Mutating an antibody Fv against a sigma-70 region 4 domain-containing protein

The target, an RNA polymerase sigma-70 region 4 domain-containing protein: MDGKRKINEIKWLLNKRLYTRSRAETGNPELIIDNIDIERAIKDADLTTEERETLRVHYDIVGGDSVKGGPLASQFETSRIVGLSQQTVSYRLKSAHRKIADVYFREEVGV

The starting antibody Fv: VH: QVQLVQSGAEVAKPGTSVKLSCKASGYTFTDYFIQWVKQRPGQGLEWIGTIYPEIGATGYAQKFQGKATLTADKSSKTVYMHLSSLASEDSAVYYCARGTLYSYAGMDYWGQGTSVTVSS VL: DIVMTQSHLSMSTSLGDPVSITCKASQDIGFLVAWYQQKPGQSPRRLIYSASSRVIGVPDRFTGSGAGTDFTFTISSVQAEDLAVYYCQQYYDSDKTFGGGTKLEIK

Predicted complex (target, then binder):
């Protein structure tokens, strides 16, 4: 399995997570299903407090990678809010994405 | 080890309803989605919906909205599917299957299937 | 809804020959595809997940490949017990749609 592809799928799930949560809370409770796995993966990943806060600011406050100007612009916005360099934000996001992917895509026991 | 045992065959008249069951054993029931699949005679597989028993959250394919209703009983480790307003096109084998621990990526263990026959 | 298309309803092959079954998604779904085998009179069995990961206990003659929209399931050397219908399934979005199935016949 391509490790870069796994990271991209995690980013996709994180980018849509706030939108899905908002719709579930405002009259579409069945949509909570769509976030259960990613929320459990975030919880079960061994994220540091710093990684968790950076992830929350980037995806839940700034709005993830879909904002104007794309991923670099959104990481810059995140760095301004958390008060860290863009390099530190980028490193923490990469680390968080990897840890979440390792949980989310772990091998299953088969029949 | 992991086992999903489904209820017996049903014969029902049009316009009535049936309730199918799927009893799980050999794993932590509340940690895994249970998904349901329809297969009409000689036809392919159709995904119906899913339930996460820990909180009872459900999701359905649009085609089965209002047709199928999923519930779970944590104490008996059983999922139920209620099919309403039965018609001839509801005649099928219905499978329950367990999703994976994360990503519910496919269905790793399947029940034996329950045949539903709708006849006038 | 994401449509999963298996272009061949059936395929015929000889024992020991390779066979490949294809599945095309109506949009980019990454690698979020599973493959199932259903033998006559039996429940489906998952063989492949995440496009190319083999379920533990599944013989290594079964492989999966592809990403994005085009996926392939291959049996490298067909055995008699491989007589079945094979389904792809996407689990990228909320609706976990199946392909229409491809019946493998052995002659």
């Amino acid at each position: 399995m391509d490790g870069k592809r796994k990271i991209n799928e995690i980013k996709w799930l994180l980018n849509k997570r706030l939108y899905t949560r908002s719709r579930a809370e405002t009259g579409n409770p069945e949509l909570i299903i769509d976030n259960i796995d990613i929320e459990r993966a975030i919880k079960d990943a061994d994220l540091t407090t710093e990684e968790r806060e950076t992830l929350r600011v980037h995806y839940d406050i700034v709005g993830g990678d879909s904002v104007k100007g794309g991923p670099l612009a959104s990481q810059f916005e995140t760095s301004r809010i958390v008060g860290l360099s863009q390099q530190t934000v980028s490193y923490r996001l990469k680390s968080a994405h990897r840890k979440i992917a390792d949980v989310y895509f772990r091998e299953e026991v088969g029949v | 080890q992991v086992q999903l045992v489904q209820s017996g065959a049903e014969v029902a008249k049009p316009g009535t309803s049936v309730k199918l069951s799927c009893k799980a054993s050999g794993y932590t029931f509340t940690d895994y989605f249970i998904q349901w699949v329809k297969q009409r005679p000689g036809q392919g597989l159709e995904w119906i919906g899913t339930i996460y028993p820990e909180i009872g959250a459900t999701g359905y394919a649009q085609k089965f909205q209002g047709k199928a209703t999923l519930t779970a009983d944590k104490s008996s480790k059983t999922v139920y599917m209620h099919l309403s307003s039965l018609a001839s096109e509801d005649s099928a084998v219905y499978y329950c299957a367990r999703g994976t621990l994360y990503s519910y990526a496919g269905m790793d263990y399947w029940g034996q299937g329950t045949s539903v026959t709708v006849s006038s | 809804d994401i449509v999963m298309t298996q272009s061949h309803l059936s395929m015929s092959t000889s024992l020991g020959d390779p066979v490949s079954i294809t599945c095309k998604a109506s949009q980019d779904i990454g690698f979020l595809v599973a493959w199932y085998q259903q033998k006559p009179g039996q429940s489906p069995r998952r063989l492949i997940y995440s496009a190319s990961s083999r379920v533990i206990g599944v013989p290594d003659r079964f492989t999966g490949s592809g990403a994005g929209t085009d996926f392939t399931f291959t049996i490298s050397s067909v055995q008699a017990e491989d007589l079945a219908v094979y389904y792809c399934q996407q689990y990228y979005d909320s609706d976990k749609t199946f392909g229409g199935g491809t019946k493998l016949e052995i002659k």

Binder residues are marked HC (heavy chain) or LC (light chain), and unmarked residues belong to the target. Numbering is sequential along each chain and follows no antibody scheme. Nothing was measured experimentally; all structures and binding effects are computational predictions.

The site was mostly helical. One stretch presented Arg5, Lys6, Glu9 and Trp12 to the light chain. Another offered the heavy chain hydrophobic Ile33 and Ile36 beside charged Asp37, Arg40 and Asp44. Near the C-terminus, Val103, Tyr104 and Phe105 led into a loop bearing Glu107, Glu108 and Val111. Each step mutated the best design so far, called the reference, which at first was the starting Fv.

Step 1 made HC Ser103→Asn + LC Tyr92→Arg, and the predicted binding was better than the reference's. In CDR-L3, LC Tyr92 had packed against Trp12 and hydrogen-bonded to it. Arginine kept the packing and added a salt bridge to Glu9, a natural fit for a long, positive side chain. In CDR-H3, HC Asn103 only grazed Asp37, losing the serine's backbone hydrogen bond there and its packing on Tyr104, while HC Tyr104 gained hydrogen bonds to the backbone from Phe105 to Glu107. This step could not apportion the credit, and both mutations entered the reference.

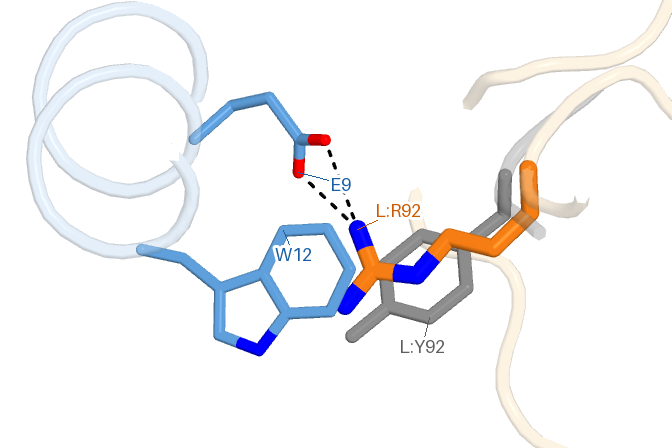
LC Tyr92→Arg beside Glu9 and Trp12, with the old side chain in gray, the new one in orange and target residues in blue. These views use one predicted model apiece and draw its polar contacts as dashes; the text goes by what most predictions agree on, which may be fewer bonds.

Step 2, HC Tyr52→Arg + LC Ser50→Ala, shifted modelled binding unfavorably when placed in the reference. HC Tyr52, in CDR-H2, had lain against Ile36 and Arg40. Arginine still reached Ile36 but brought positive charge close to Arg40, a plausible source of repulsion. LC Ala50 merely brushed Met1, and several contacts with Glu107 disappeared. The pair was dropped.

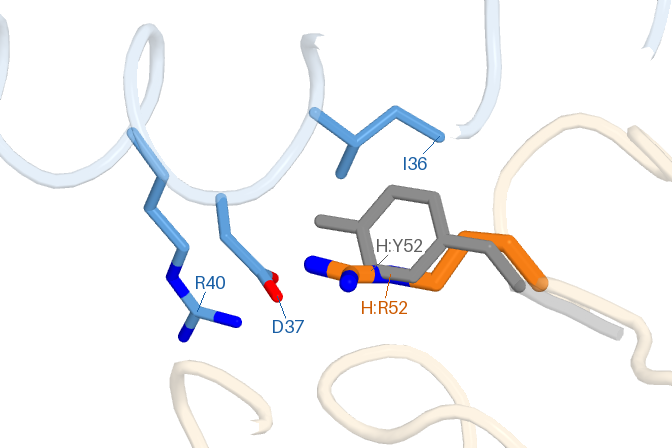
HC Tyr52→Arg with Ile36, Asp37 and Arg40.

In step 3, predicted affinity after HC Gly59→Tyr + HC Leu101→Glu + LC Phe31→Asp was reduced. HC Tyr59 added packing on Pro29, Glu30 and Ile33. HC Glu101 formed a salt bridge to Arg106 but sat near the like-charged Glu108. In CDR-L1, the small aspartate gave up the phenylalanine's packing on Arg5, Lys6 and Phe105 and touched Met1 instead. The lost packing and the repulsion may have outweighed the gains, and the reference stood.

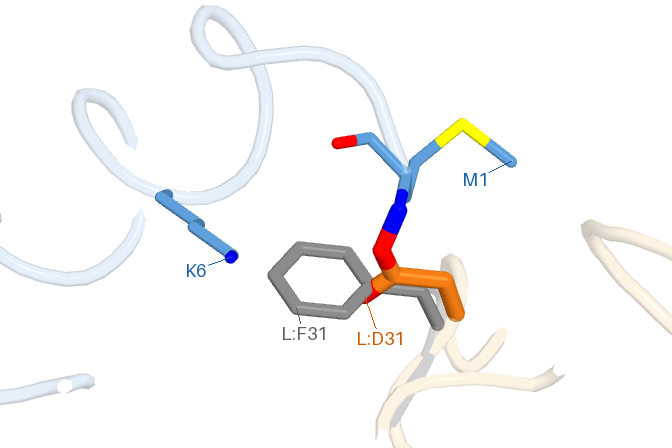
LC Phe31→Asp near Met1 and Lys6, with the old binder laid onto the new pose.

Step 4 combined HC Tyr52→Arg + LC Phe31→Asp + LC Ser94→Phe, which was computed to be far worse than the reference and was discarded. Aromatic rings left both the Ile36 and Arg5 patches, while a bulky one replaced a serine lying lightly against Ile33 and Asp34. No reliable binding arrangement emerged, so the new contacts could not be read.

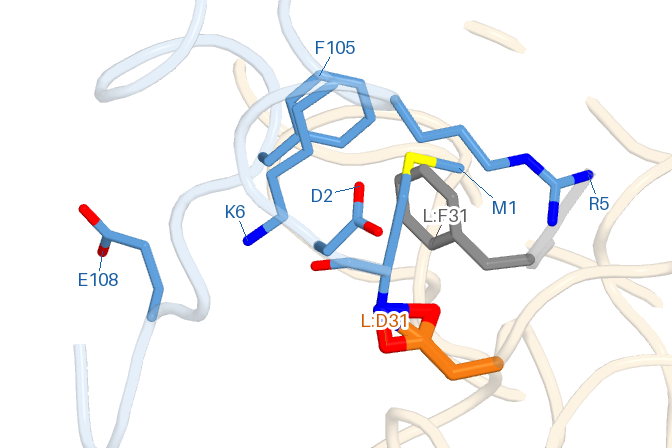
LC Phe31→Asp with target residues including Arg5, Lys6 and Phe105.

In step 5, HC Tyr102→Arg alone moved predicted binding sharply in the unfavorable direction. This CDR-H3 tyrosine had nestled among Asp37, Arg40, Ala41, Val103 and Tyr104 and hydrogen-bonded to Asp44. Arginine held on to Val103 and Tyr104 but lost the rest, and its charge lay near Arg40 and Arg106. The pocket seemed to prefer a neutral ring to a flexible cation. The tyrosine stayed.

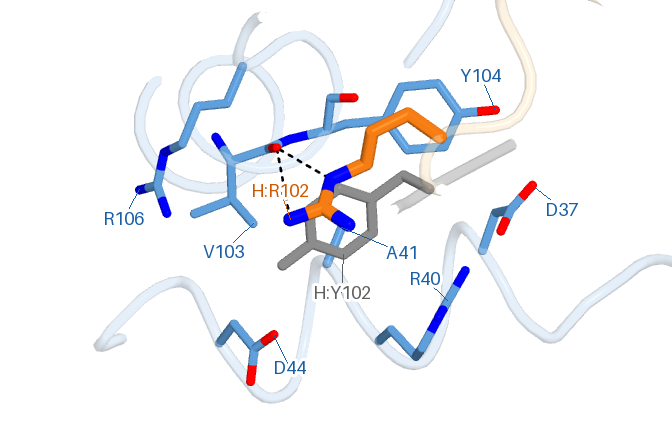
HC Tyr102→Arg among Arg40, Asp44, Val103, Tyr104 and Arg106.

Expected affinity after step 6, HC Ile55→Thr + HC Asp108→Lys + LC Leu32→Met, was improved. HC Asp108 had made no steady contact, whereas lysine formed a salt bridge with Glu108 and packed on Val111, a charge reversal suited to this acidic tail. LC Met32 packed on Glu9 and Phe105, where leucine had only skimmed Glu9. HC Thr55 lost faint contacts with Ile32 and Ile36. The pose also shifted, pairing HC Arg98 with Glu108 and parting LC Arg46 from Glu107, so the gain belonged to the set as a whole. All three were carried forward.

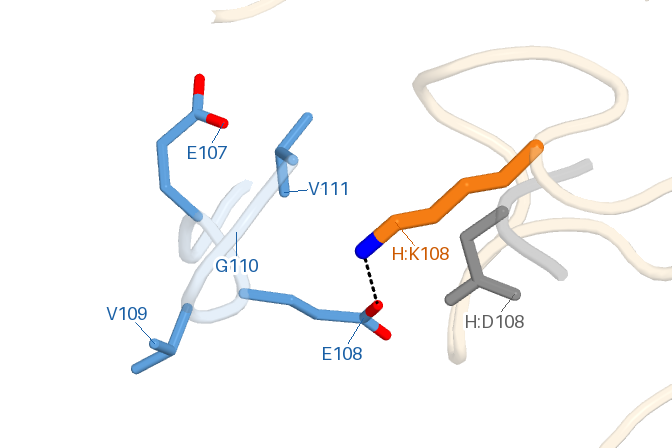
HC Asp108→Lys beside the target's tail, Glu107 to Val111.

Step 7, HC Tyr52→Asp + HC Ala57→Trp, gave a far worse prediction than the reference and was rejected. It removed the ring from Ile36 and Arg40 and put a very large side chain where alanine had just reached Ile33. Lost packing or crowding could have been responsible, but the modelled complex was too uncertain to say.

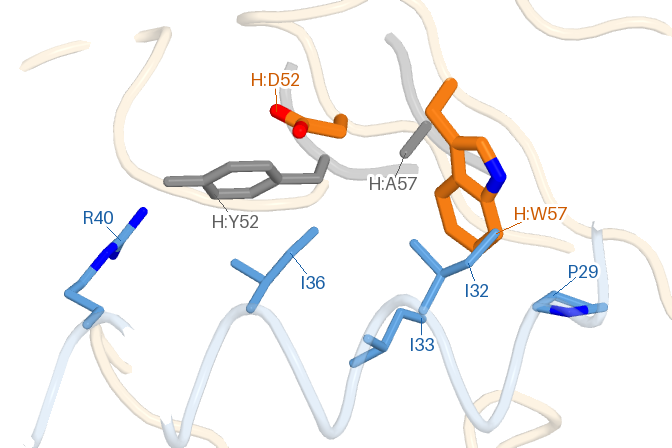
HC Tyr52→Asp + HC Ala57→Trp near Ile33, Ile36 and Arg40.

Step 8 placed HC Tyr52→His + LC Tyr49→Lys in the reference, and modelled binding fell steeply. The smaller histidine ring packed on Ile36 but no longer on Arg40. In the framework, LC Lys49 rested against Glu107 without forming a salt bridge, and the tyrosine's hydrogen bond to that residue was gone. Either loss could have mattered, and neither mutation was kept.

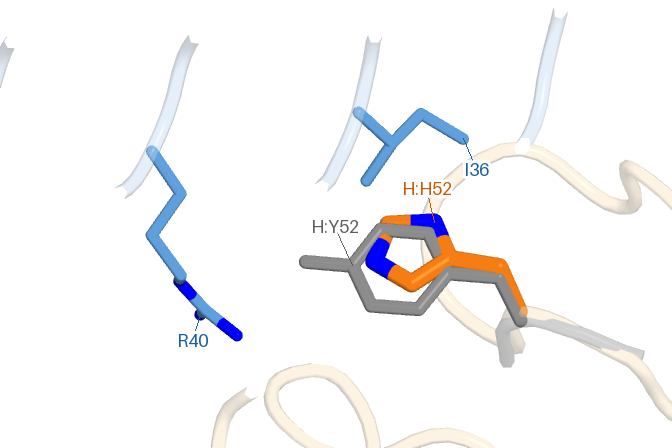
HC Tyr52→His with Ile36 and Arg40.

In step 9, predicted affinity after HC Glu54→Gly + LC Val33→Leu + LC Arg92→Tyr was reduced. The first two positions had no steady target contact before or after. LC Tyr92 still packed on Trp12 but lacked the arginine's packing and salt bridge with Glu9, and HC Lys108 lost its salt bridge to Glu108. These broken charge pairs were the likeliest explanation. The reference was retained.

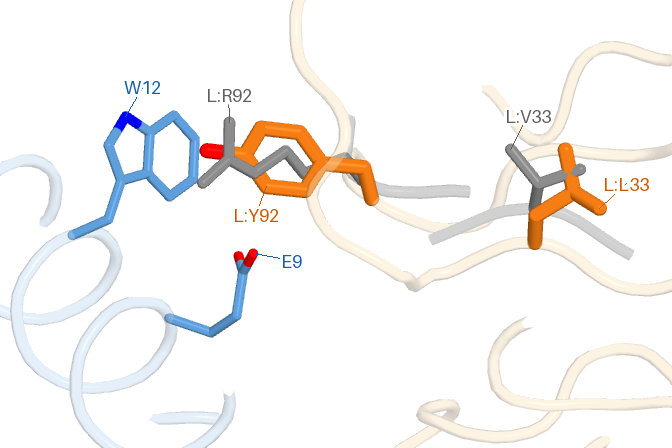
LC Arg92→Tyr + LC Val33→Leu, shown with Glu9 and Trp12.

Step 10, HC Gly59→Asp + LC Phe31→Glu, was computed to be roughly equivalent to the reference and was not adopted. LC Glu31 gave up packing on Lys6, Glu9 and Phe105, but packed on Met1 and Arg5 and made a salt bridge to Arg5, which the shorter aspartate had not done in step 3. HC Asp59 packed on Ile33 while approaching the like-charged Asp34. Gains and losses may have cancelled.

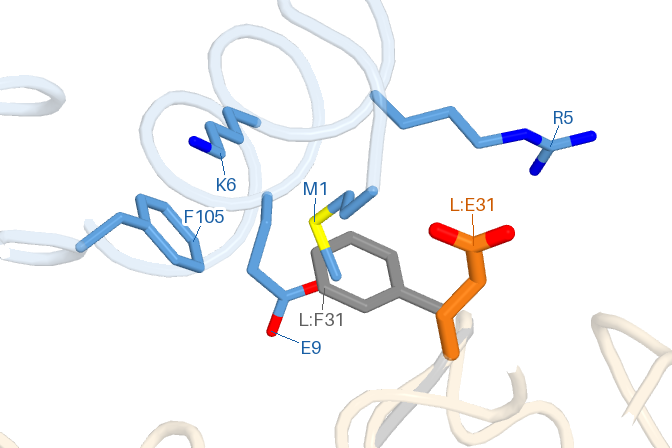
LC Phe31→Glu with Met1, Arg5, Lys6, Glu9 and Phe105.

In step 11, HC Tyr102→Lys + HC Lys108→Arg shifted predicted binding very unfavorably. Of the tyrosine's contacts, HC Lys102 kept only the packing on Tyr104. HC Arg108 traded the salt bridge with Glu108 and the packing on Val111 for a hydrogen bond to the Glu108 backbone. Given step 5, losing the ring at HC position 102 was probably much of the cost. Both were set aside.

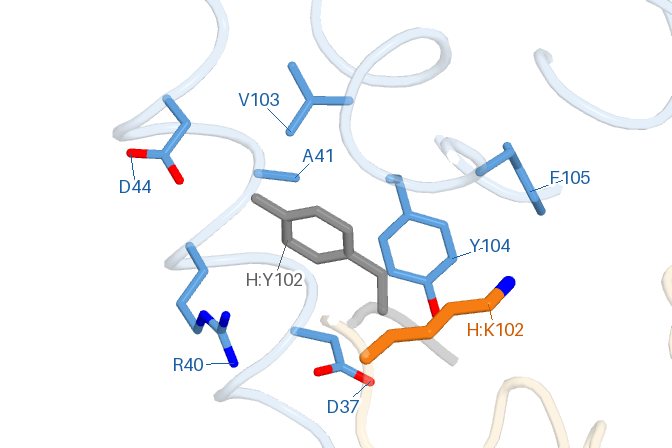
HC Tyr102→Lys with target residues including Arg40, Asp44 and Tyr104.

Expected affinity after step 12, LC Arg92→Tyr by itself, was reduced. Packing on Trp12 survived, but the Glu9 contacts vanished, and LC Phe31 slipped away from Lys6 and Glu9. With no other mutation involved, this showed that the predictions preferred arginine here, probably because it served both the acid and the aromatic ring. The arginine remained.

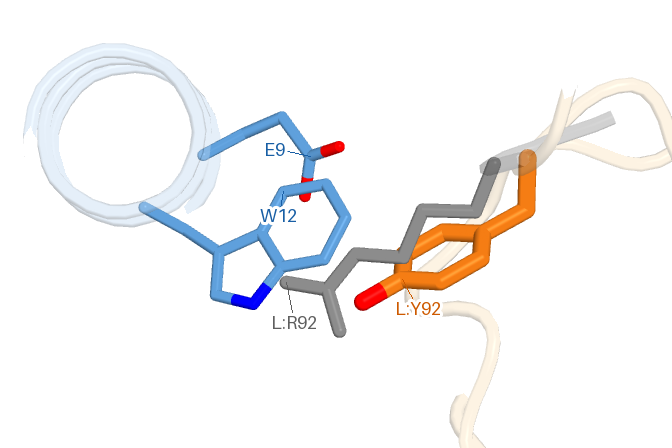
LC Arg92→Tyr with Glu9 and Trp12.

Step 13 made HC Gly106→Gln, which was predicted to bind better than the reference. Neither residue at this CDR-H3 position touched the target steadily. Elsewhere, HC Asn103 gained packing and a hydrogen bond with Tyr104, and HC Phe33 packed on Asp37, while the salt bridges from HC Arg98 and HC Lys108 to Glu108 and the hydrogen bond from LC Tyr49 to Glu107 were lost. Replacing a flexible glycine may have reshaped the loop, though the contacts alone did not explain the gain. The glutamine joined the reference.

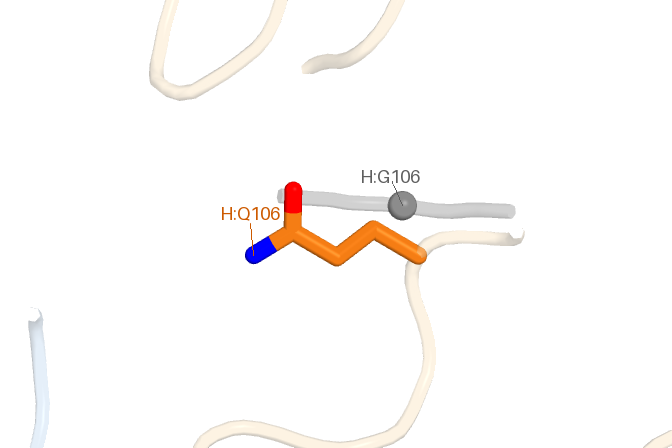
HC Gly106→Gln, with no target residue close enough to be drawn.

Step 14, HC Ile51→Leu, left modelled binding about where it was. The isoleucine in CDR-H2 had no steady target contact, and leucine only grazed Ile33. Such a conservative swap at the margin offered little, and it was not kept.

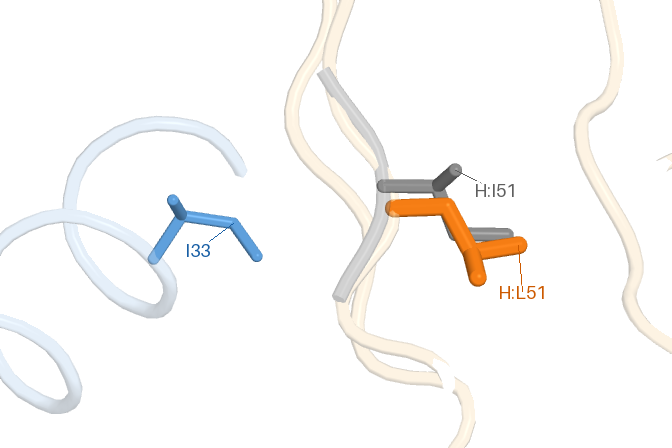
HC Ile51→Leu near Ile33.

In step 15, predicted affinity after HC Tyr32→Ile + HC Tyr52→Asp + HC Asn103→Met was greatly reduced. HC Ile32, in CDR-H1, lost the tyrosine's packing on Val111. HC Asp52 made no steady contact, even though its charge might have suited Arg40. HC Met103 packed on Tyr104 and Phe105 but lost the hydrogen bonds to Asp37 and Tyr104. With losses at every mutated position, no single cause could be assigned, and the reference held.

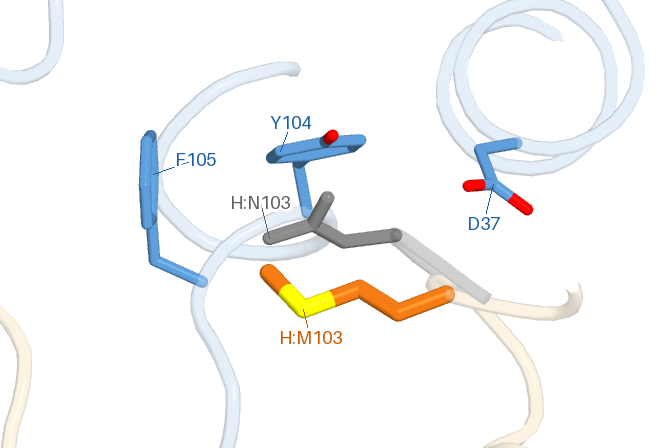
HC Asn103→Met with Asp37, Tyr104 and Phe105.

Step 16, HC Tyr102→His, was about equivalent to the reference in the prediction. Histidine reproduced the packing on Arg40, Ala41, Asp44, Val103 and Tyr104, as well as the hydrogen bond to Asp44. Together with the arginine and lysine results, this suggested that the pocket wanted a flat ring able to hydrogen-bond. With nothing gained, tyrosine stayed.

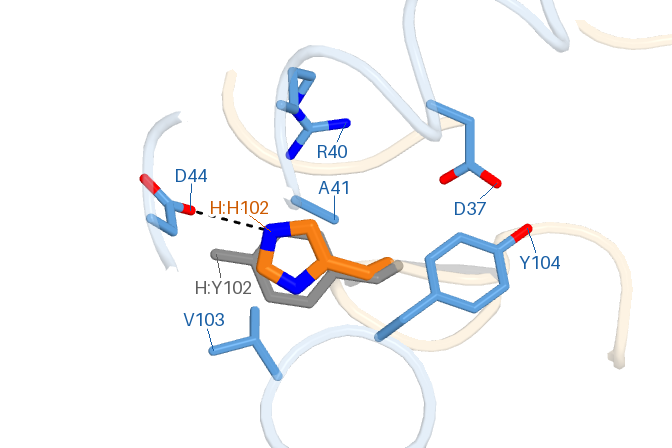
HC Tyr102→His among Arg40, Ala41, Asp44, Val103 and Tyr104.

In step 17, HC Asn103→Asp + LC Arg92→Tyr, once placed in the reference, weakened computed binding severely. HC Asp103 still packed on Tyr104 but lost the asparagine's hydrogen bonds and put negative charge near Glu9 and Asp37. LC Tyr92 again gave up the Glu9 salt bridge, and the pose shifted. The drop exceeded that of step 12, consistent with added repulsion, although the reference had changed in between. The pair was rejected.

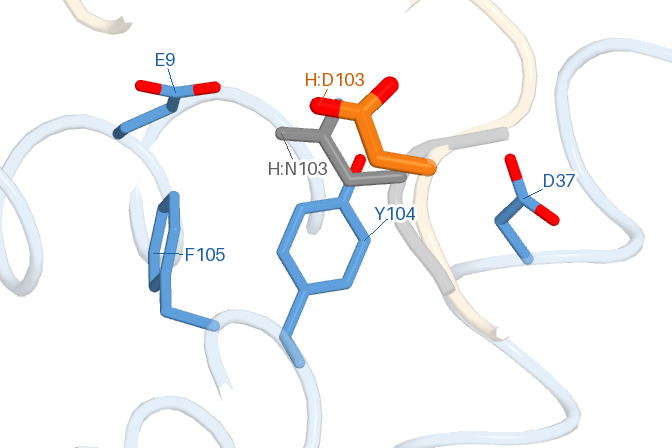
HC Asn103→Asp with Glu9, Asp37, Tyr104 and Phe105.

The best design overall was the reference from step 13, carrying HC Ile55→Thr + HC Ser103→Asn + HC Gly106→Gln + HC Asp108→Lys + LC Leu32→Met + LC Tyr92→Arg. It was predicted to bind far better than the starting Fv, with a confidently modelled interface.

Its sequence: VH: QVQLVQSGAEVAKPGTSVKLSCKASGYTFTDYFIQWVKQRPGQGLEWIGTIYPETGATGYAQKFQGKATLTADKSSKTVYMHLSSLASEDSAVYYCARGTLYNYAQMKYWGQGTSVTVSS VL: DIVMTQSHLSMSTSLGDPVSITCKASQDIGFMVAWYQQKPGQSPRRLIYSASSRVIGVPDRFTGSGAGTDFTFTISSVQAEDLAVYYCQQYRDSDKTFGGGTKLEIK

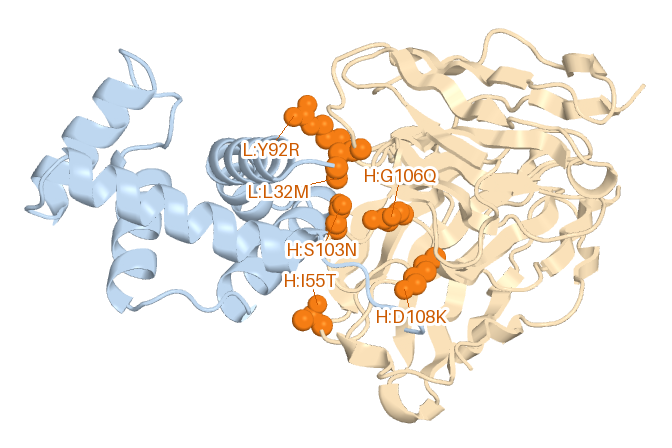
The final complex, with the target in pale blue, the binder in pale orange and the side chains that differ from the start as orange spheres.

The predictions favored a hydrogen-bonding ring, tyrosine or histidine, at HC position 102, in the pocket formed by Arg40, Ala41, Asp44, Val103 and Tyr104. They favored arginine at LC position 92, spanning Glu9 and Trp12, and glutamine over glycine at HC position 106, probably for an indirect effect. Other preferences rested on combined mutations and were less certain. Every design that replaced HC Tyr52, which covered Ile36 and Arg40, fared worse. Neutral, polar HC Asn103 appeared to suit Asp37 and Tyr104, and HC Lys108 the acidic tail, where it finally paired with Glu107. LC Phe31 and LC Met32 supplied packing around Phe105, although glutamate at LC position 31 seemed tolerable when paired with Arg5. The changes to avoid, by these predictions, were long positive side chains beside Arg40, negative charge between Glu9 and Asp37, and giving up the aromatic packing on Arg40 and its neighbors.